User: The target is a bacterial DUF1653 domain-containing protein.

Target sequence: MDELEKRKIELRNHKGKIVRHFKGKDYLILDFAIYTETEEELVIYKALYSNCGVFARPIDMFVSEVDHRKYPQINQKLRFELVESIS

Starting minibinder: PIEYYTLEELKKGLEIAEAELAEMRRTGKSESKFPSLNNAEDFLDYLDQDYGEGPAIPVFPPVKYATEAQMIKIIAELKRAIIEKEKELAQ

Predicted starting complex, target first:
Amino acid sequence: MDELEKRKIELRNHKGKIVRHFKGKDYLILDFAIYTETEEELVIYKALYSNCGVFARPIDMFVSEVDHRKYPQINQKLRFELVESIS
Amino acid sequence: PIEYYTLEELKKGLEIAEAELAEMRRTGKSESKFPSLNNAEDFLDYLDQDYGEGPAIPVFPPVKYATEAQMIKIIAELKRAIIEKEKELAQ
Repeated sequence: MDELEKRKIELRNHKGKIVRHFKGKDYLILDFAIYTETEEELVIYKALYSNCGVFARPIDMFVSEVDHRKYPQINQKLRFELVESIS
Repeated sequence: PIEYYTLEELKKGLEIAEAELAEMRRTGKSESKFPSLNNAEDFLDYLDQDYGEGPAIPVFPPVKYATEAQMIKIIAELKRAIIEKEKELAQ
């Protein structure tokens, strides 16, 4: 099983959990949906800042790595990482 | 943090915000097309969901839209962030 598929399986188990985007903002994972027009799987998530709304993004982009050529100062590996709530 | 945004991202955000403010003034609209956001960092993150590193599809319309005063504040913050980023890159 390749690494992307492992990440997607893990992510699907995180419904209701908070993830951190590499630019520092937190989001709540609400659910997963199939976009019927393209058959892409989407992550449905809510911003936890401002009076901001709910978004949908293809799961492949959601589990992808940070482009460290564009963001050389960023140490986070994945674009979204689980916020550990118990440690 | 706003320092995690590239100069290109800051300049694009400023272009978008200024275009909307100009449109609001030309048409007399009291509300922008953008949600009511607290600051430039939140505005840039909202744009990242629509314009940044891949598509995002907002699922619900915003409850409140940004006013002219909020857009002016965001624009001022973006201009300051651009100046600071340019200073950083010039070193």

All structures and outcomes here are computed predictions, unverified by experiment. What do the binder mutations L37->Y and V59->F do?

Expert: The pair is predicted to be neutral, so the start remains the incumbent. Binder loop position 37 trades target C52 for S50 and N51. On the binder's strand, F59 still lies against target V54 and F55 but loses valine's backbone hydrogen bond to V54.

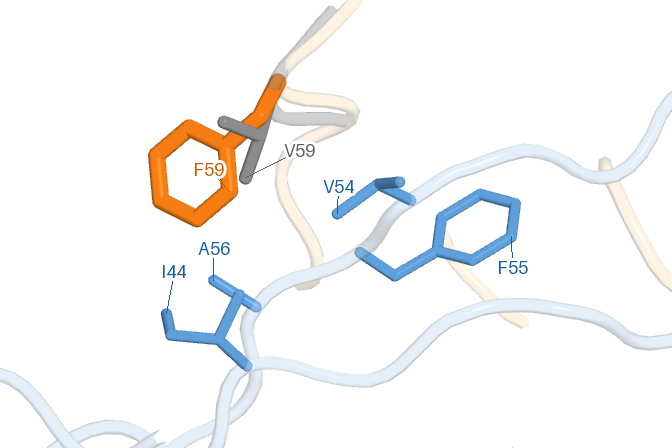
V59->F near target V54 and F55, with the old side chain gray, the new one orange and target residues blue. Here and below, any dashes link polar atoms that lie close in one sampled model; the text counts only contacts that most of the models share.

User: What about Q49->E with E53->D?

Expert: Predicted affinity is about the same, and neither is kept. Q49, in the binder's second helix, hydrogen bonds to target Y27, Y45 and R57, whereas glutamate makes no lasting contact. Binder D53 gains a salt bridge to target R79, which may compensate.

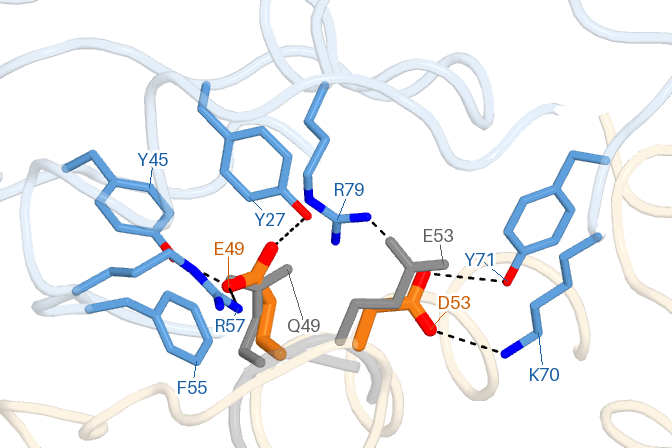
Q49->E and E53->D with target Y27, Y45, R57 and R79.

User: And Q49->I with V63->T?

Expert: This step is predicted to be neutral, leaving the incumbent in place. Isoleucine cannot make glutamine's side-chain hydrogen bonds and does not settle against the target. In a binder loop, T63 adds a hydrogen bond to target N51.

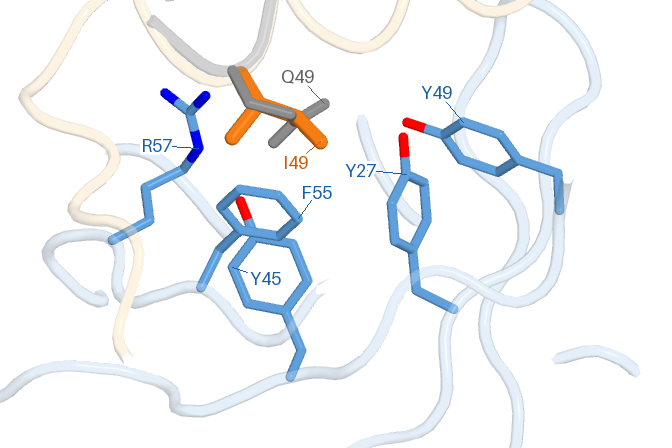
Q49->I with target Y27, Y45, F55 and R57.

User: How do D42->E and I57->S fare?

Expert: Predicted affinity holds level, so both are dropped. The longer E42 in the binder's second helix keeps a hydrogen bond to target S50 but loses the salt bridge to K25. Binder D45 pairs with that lysine instead, possibly covering the loss. Binder S57 lacks isoleucine's backbone bond to target A56.

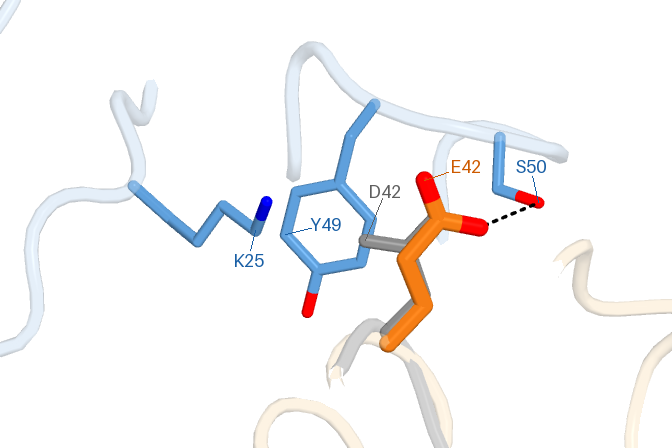
D42->E with target K25, Y49 and S50.

User: What does D48->A do?

Expert: It is predicted to be neutral and is not carried forward. Removing this acid from the binder's second helix gives up a salt bridge to target K23, along with a backbone hydrogen bond to R57. Binder E9 also pairs with target K23, which may make D48 dispensable.

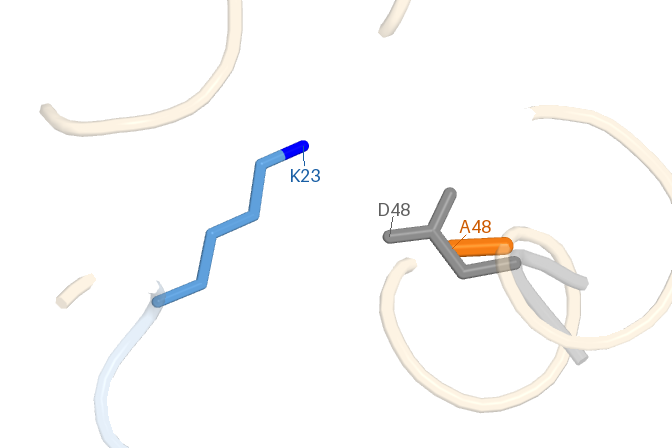
D48->A beside target K23.

User: And Q49->A alone?

Expert: The variant is predicted to bind about as well as the incumbent, which stays. Alanine only grazes target R57, losing glutamine's hydrogen bonds and its contact with target Y45 and F55. Despite its many partners, the glutamine side chain seems to contribute little overall.

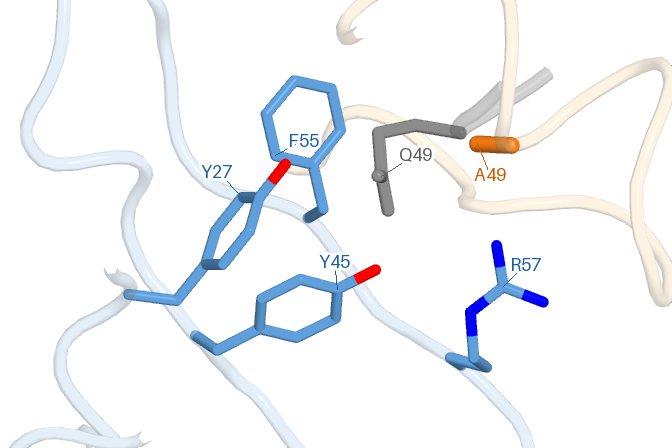
Q49->A with target Y27, Y45, F55 and R57.

User: What happens with D45->A?

Expert: Predicted affinity rises, and this becomes the incumbent. In the binder's second helix, alanine still nestles against target K25 and Y49, though aspartate's hydrogen bonds to Y27 and Y49 are gone. Elsewhere, binder E53 reaches target H21, and binder P35 meets target C52. Partly burying a carboxylate strips water from it, and those hydrogen bonds may not have repaid that cost.

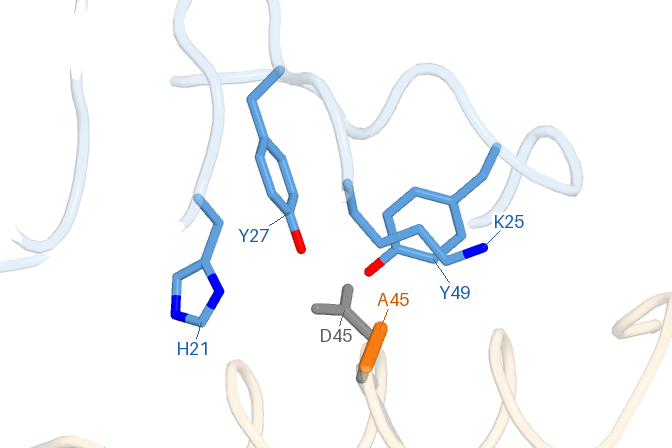
D45->A among target H21, K25, Y27 and Y49.

User: What does V63->K do on that background?

Expert: Predicted affinity is essentially unchanged, so valine stays. This binder loop position has no stable partner as valine, and lysine merely brushes target N51.

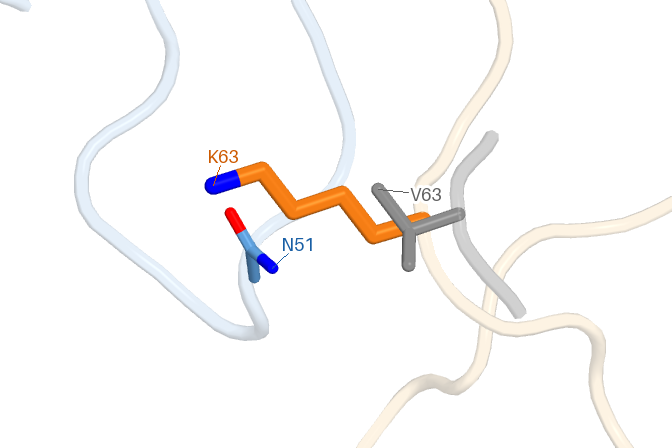
V63->K near target N51.

User: How about Y4->N with P35->M?

Expert: The variant is predicted to bind worse and is set aside. Binder Y4 spreads across target K23, Q73 and I74, while the smaller asparagine reaches only I74. Binder loop position 35 moves from target C52 to N51 and G53, and binder E53 loses target H21. Losing the aromatic surface is a plausible cause, but neither mutation is tested alone.

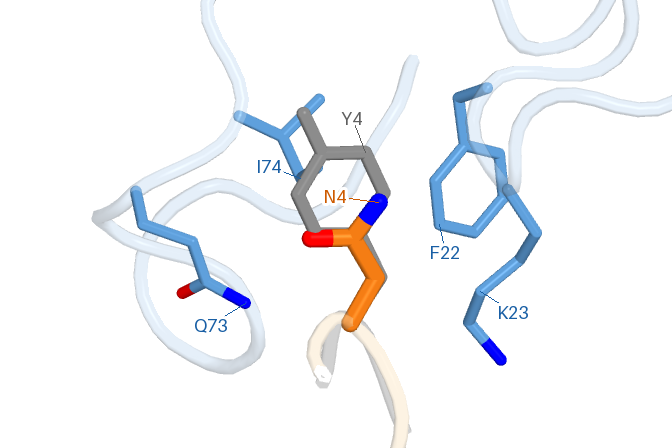
Y4->N with target F22, K23, Q73 and I74.

User: And D50->T?

Expert: This is predicted to be beneficial and joins A45 in the incumbent. The aspartate, in the binder's second helix, has no persistent target contact, and threonine only skims target F55. The contacts do not explain the gain, though removing a charge near that aromatic ring may help.

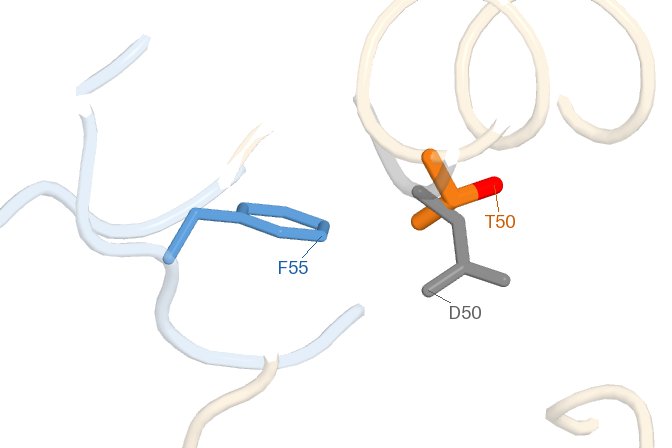
D50->T beside target F55.

User: What does F60->S do?

Expert: It is predicted to be neutral, and phenylalanine is retained. The binder loop exchanges nonpolar contact with target V54 for hydrogen bonds to that residue's backbone, apparently an even trade.

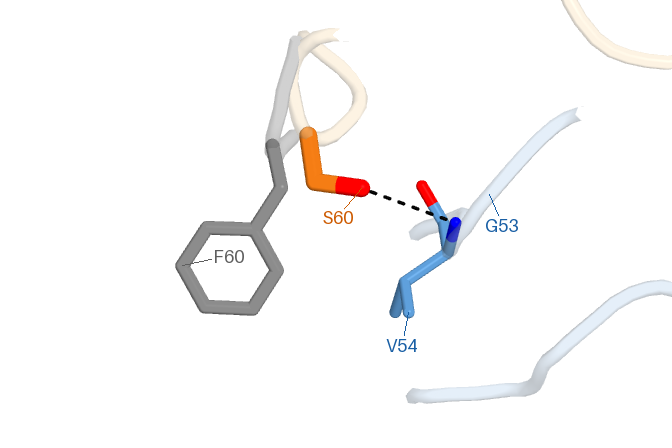
F60->S with target G53 and V54.

User: What about D42->G?

Expert: Predicted affinity falls, so D42 stays. Glycine loses the salt bridge to target K25 and the hydrogen bond to S50. Its binder neighbors suffer too: N38 lets go of target S50, and E41 loses its salt bridge to target K25. The acid probably organizes this patch, and flexible glycine may also loosen the helix.

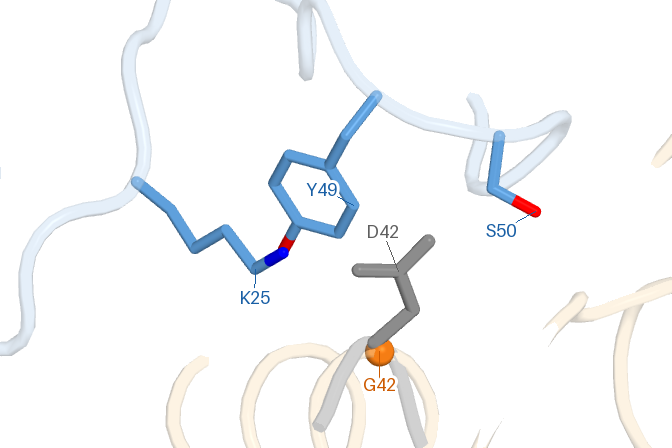
D42->G with target K25, Y49 and S50.

User: And D42->E together with Q49->P?

Expert: Predicted affinity is far lower, and the incumbent stands. Binder E42 retains only target Y49, while binder P49 loses glutamine's contacts with target Y27, Y45 and F55. Binder N38 and G54 also lose backbone hydrogen bonds to the target. Proline is the likelier culprit, since it disrupts helices, whereas earlier variants tolerate E42 and three other residues at position 49. Still, E42 now has no D45 to cover for it, so it may share the blame.

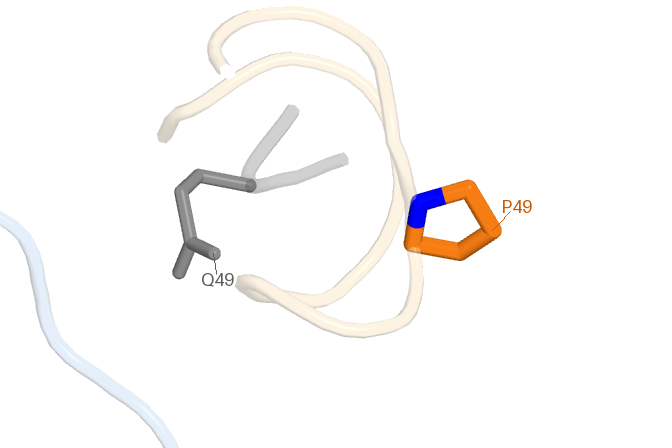
Q49->P, with the old binder laid onto the new pose.

User: How do P58->V and V63->K fare?

Expert: The variant is predicted to bind better, and both mutations enter the incumbent. On the binder's strand, P58 has no regular partner, but valine rests against target A56 and forms a backbone hydrogen bond with it. Binder F60 gains a backbone bond to target V54, while binder K63 hardly reaches target N51. Because V63->K alone is neutral on an earlier incumbent, P58->V probably drives the gain: valine has the backbone NH that proline lacks, and it suits strand pairing.

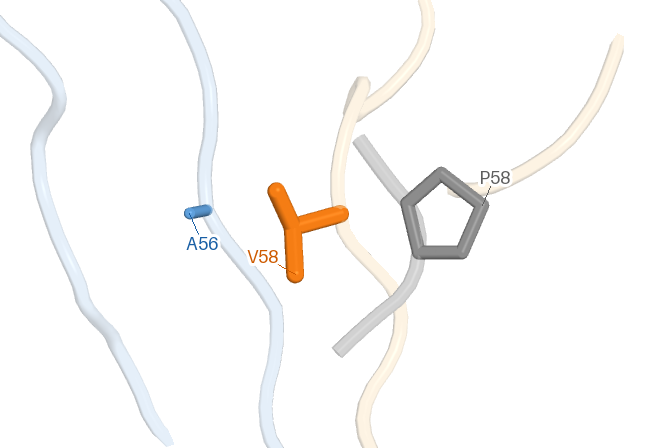
P58->V beside target A56.

User: What does E9->Q do?

Expert: It is predicted to be deleterious and is not kept. E9, in the binder's first helix, forms salt bridges with target K23 and K70 and a hydrogen bond with Y71. Glutamine hydrogen bonds to K23 and Y71 but forms no salt bridge. The two side chains are similar in size, so the negative charge appears to be what matters.

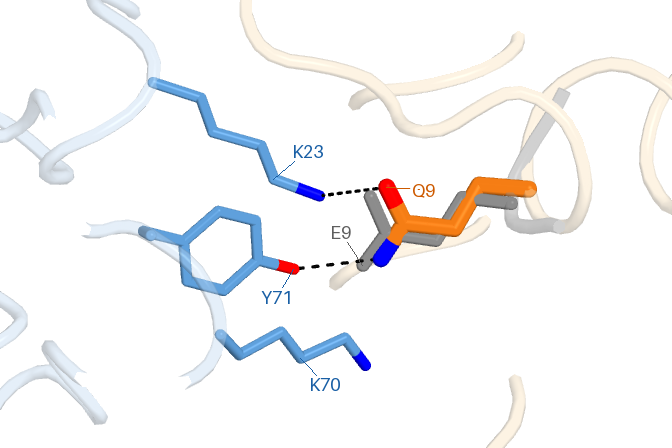
E9->Q with target K23, K70 and Y71.

User: And A56->E with K64->T?

Expert: Predicted affinity falls sharply, so both are discarded. The binder's loop residue A56 sits against target F55, whereas glutamate leaves that ring and only grazes target Y35. Binder position 64 makes marginal contact with target N51 either way. A larger, charged residue probably fits poorly beside F55, though this step does not separate the two mutations.

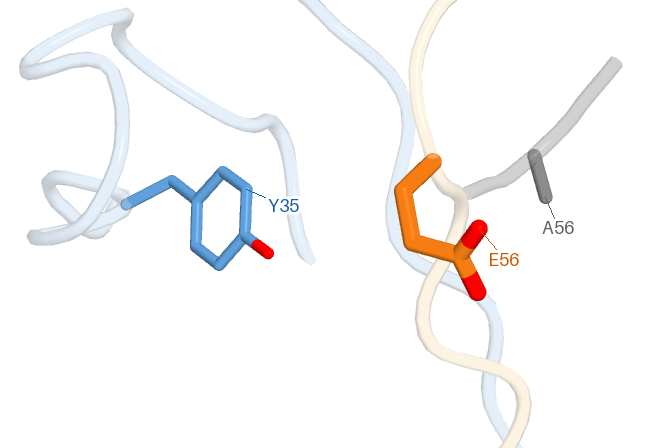
A56->E near target Y35, with the old binder laid onto the new pose.

User: What about V58->L?

Expert: The mutation is predicted to be neutral, and valine stays. Leucine preserves both the close contact and the backbone hydrogen bond with target A56, consistent with the backbone mattering more here than the exact side-chain shape.

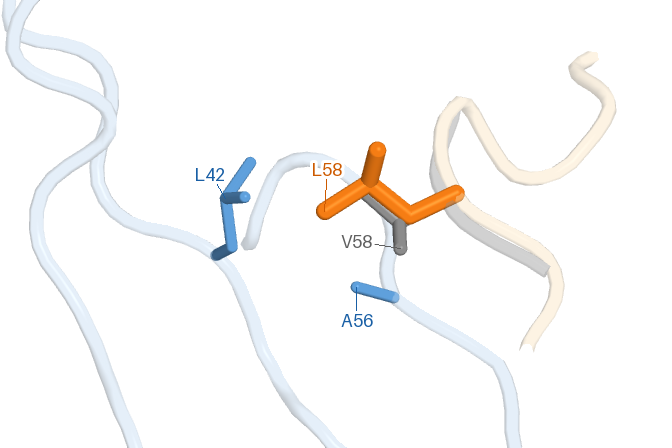
V58->L with target L42 and A56.

User: Which design is best overall?

Expert: The incumbent carrying D45->A, D50->T, P58->V and V63->K. It is predicted to bind far better than the start, and its interface is modelled with confidence.

Final sequence: PIEYYTLEELKKGLEIAEAELAEMRRTGKSESKFPSLNNAEDFLAYLDQTYGEGPAIVVFPPKKYATEAQMIKIIAELKRAIIEKEKELAQ

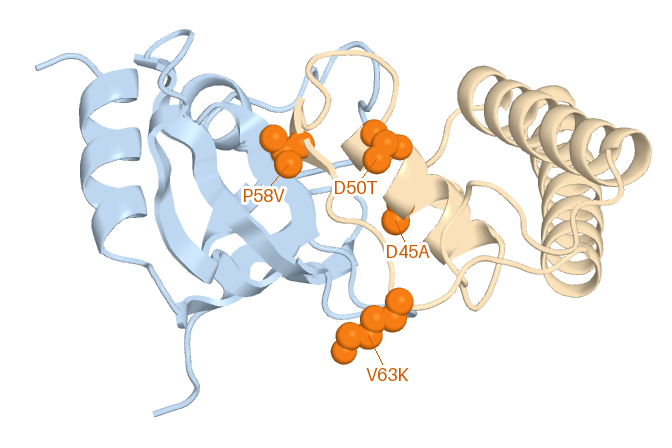
The final complex, with the target pale blue, the binder pale orange and side chains that differ from the start as orange spheres.

User: What does this target want from a binder?

Expert: The predictions favor acids at particular binder positions: E9 between target K23 and K70, and D42 beside target K25 and S50. Elsewhere on the second helix they prefer small, uncharged residues, with alanine at 45 against target K25 and Y49, and threonine at 50 near target F55.

They also favor backbone pairing with target V54 and A56 along binder positions 57 to 60, with valine or leucine at 58. An aromatic residue at binder position 4 and a small nonpolar one at 56 look worth keeping, though that evidence comes from paired mutations. Binder positions 48, 49, 60 and 63 are more forgiving.

The predictions argue against neutralizing binder E9, against glycine at 42 and probably against proline at 49 or 58 and glutamate at 56.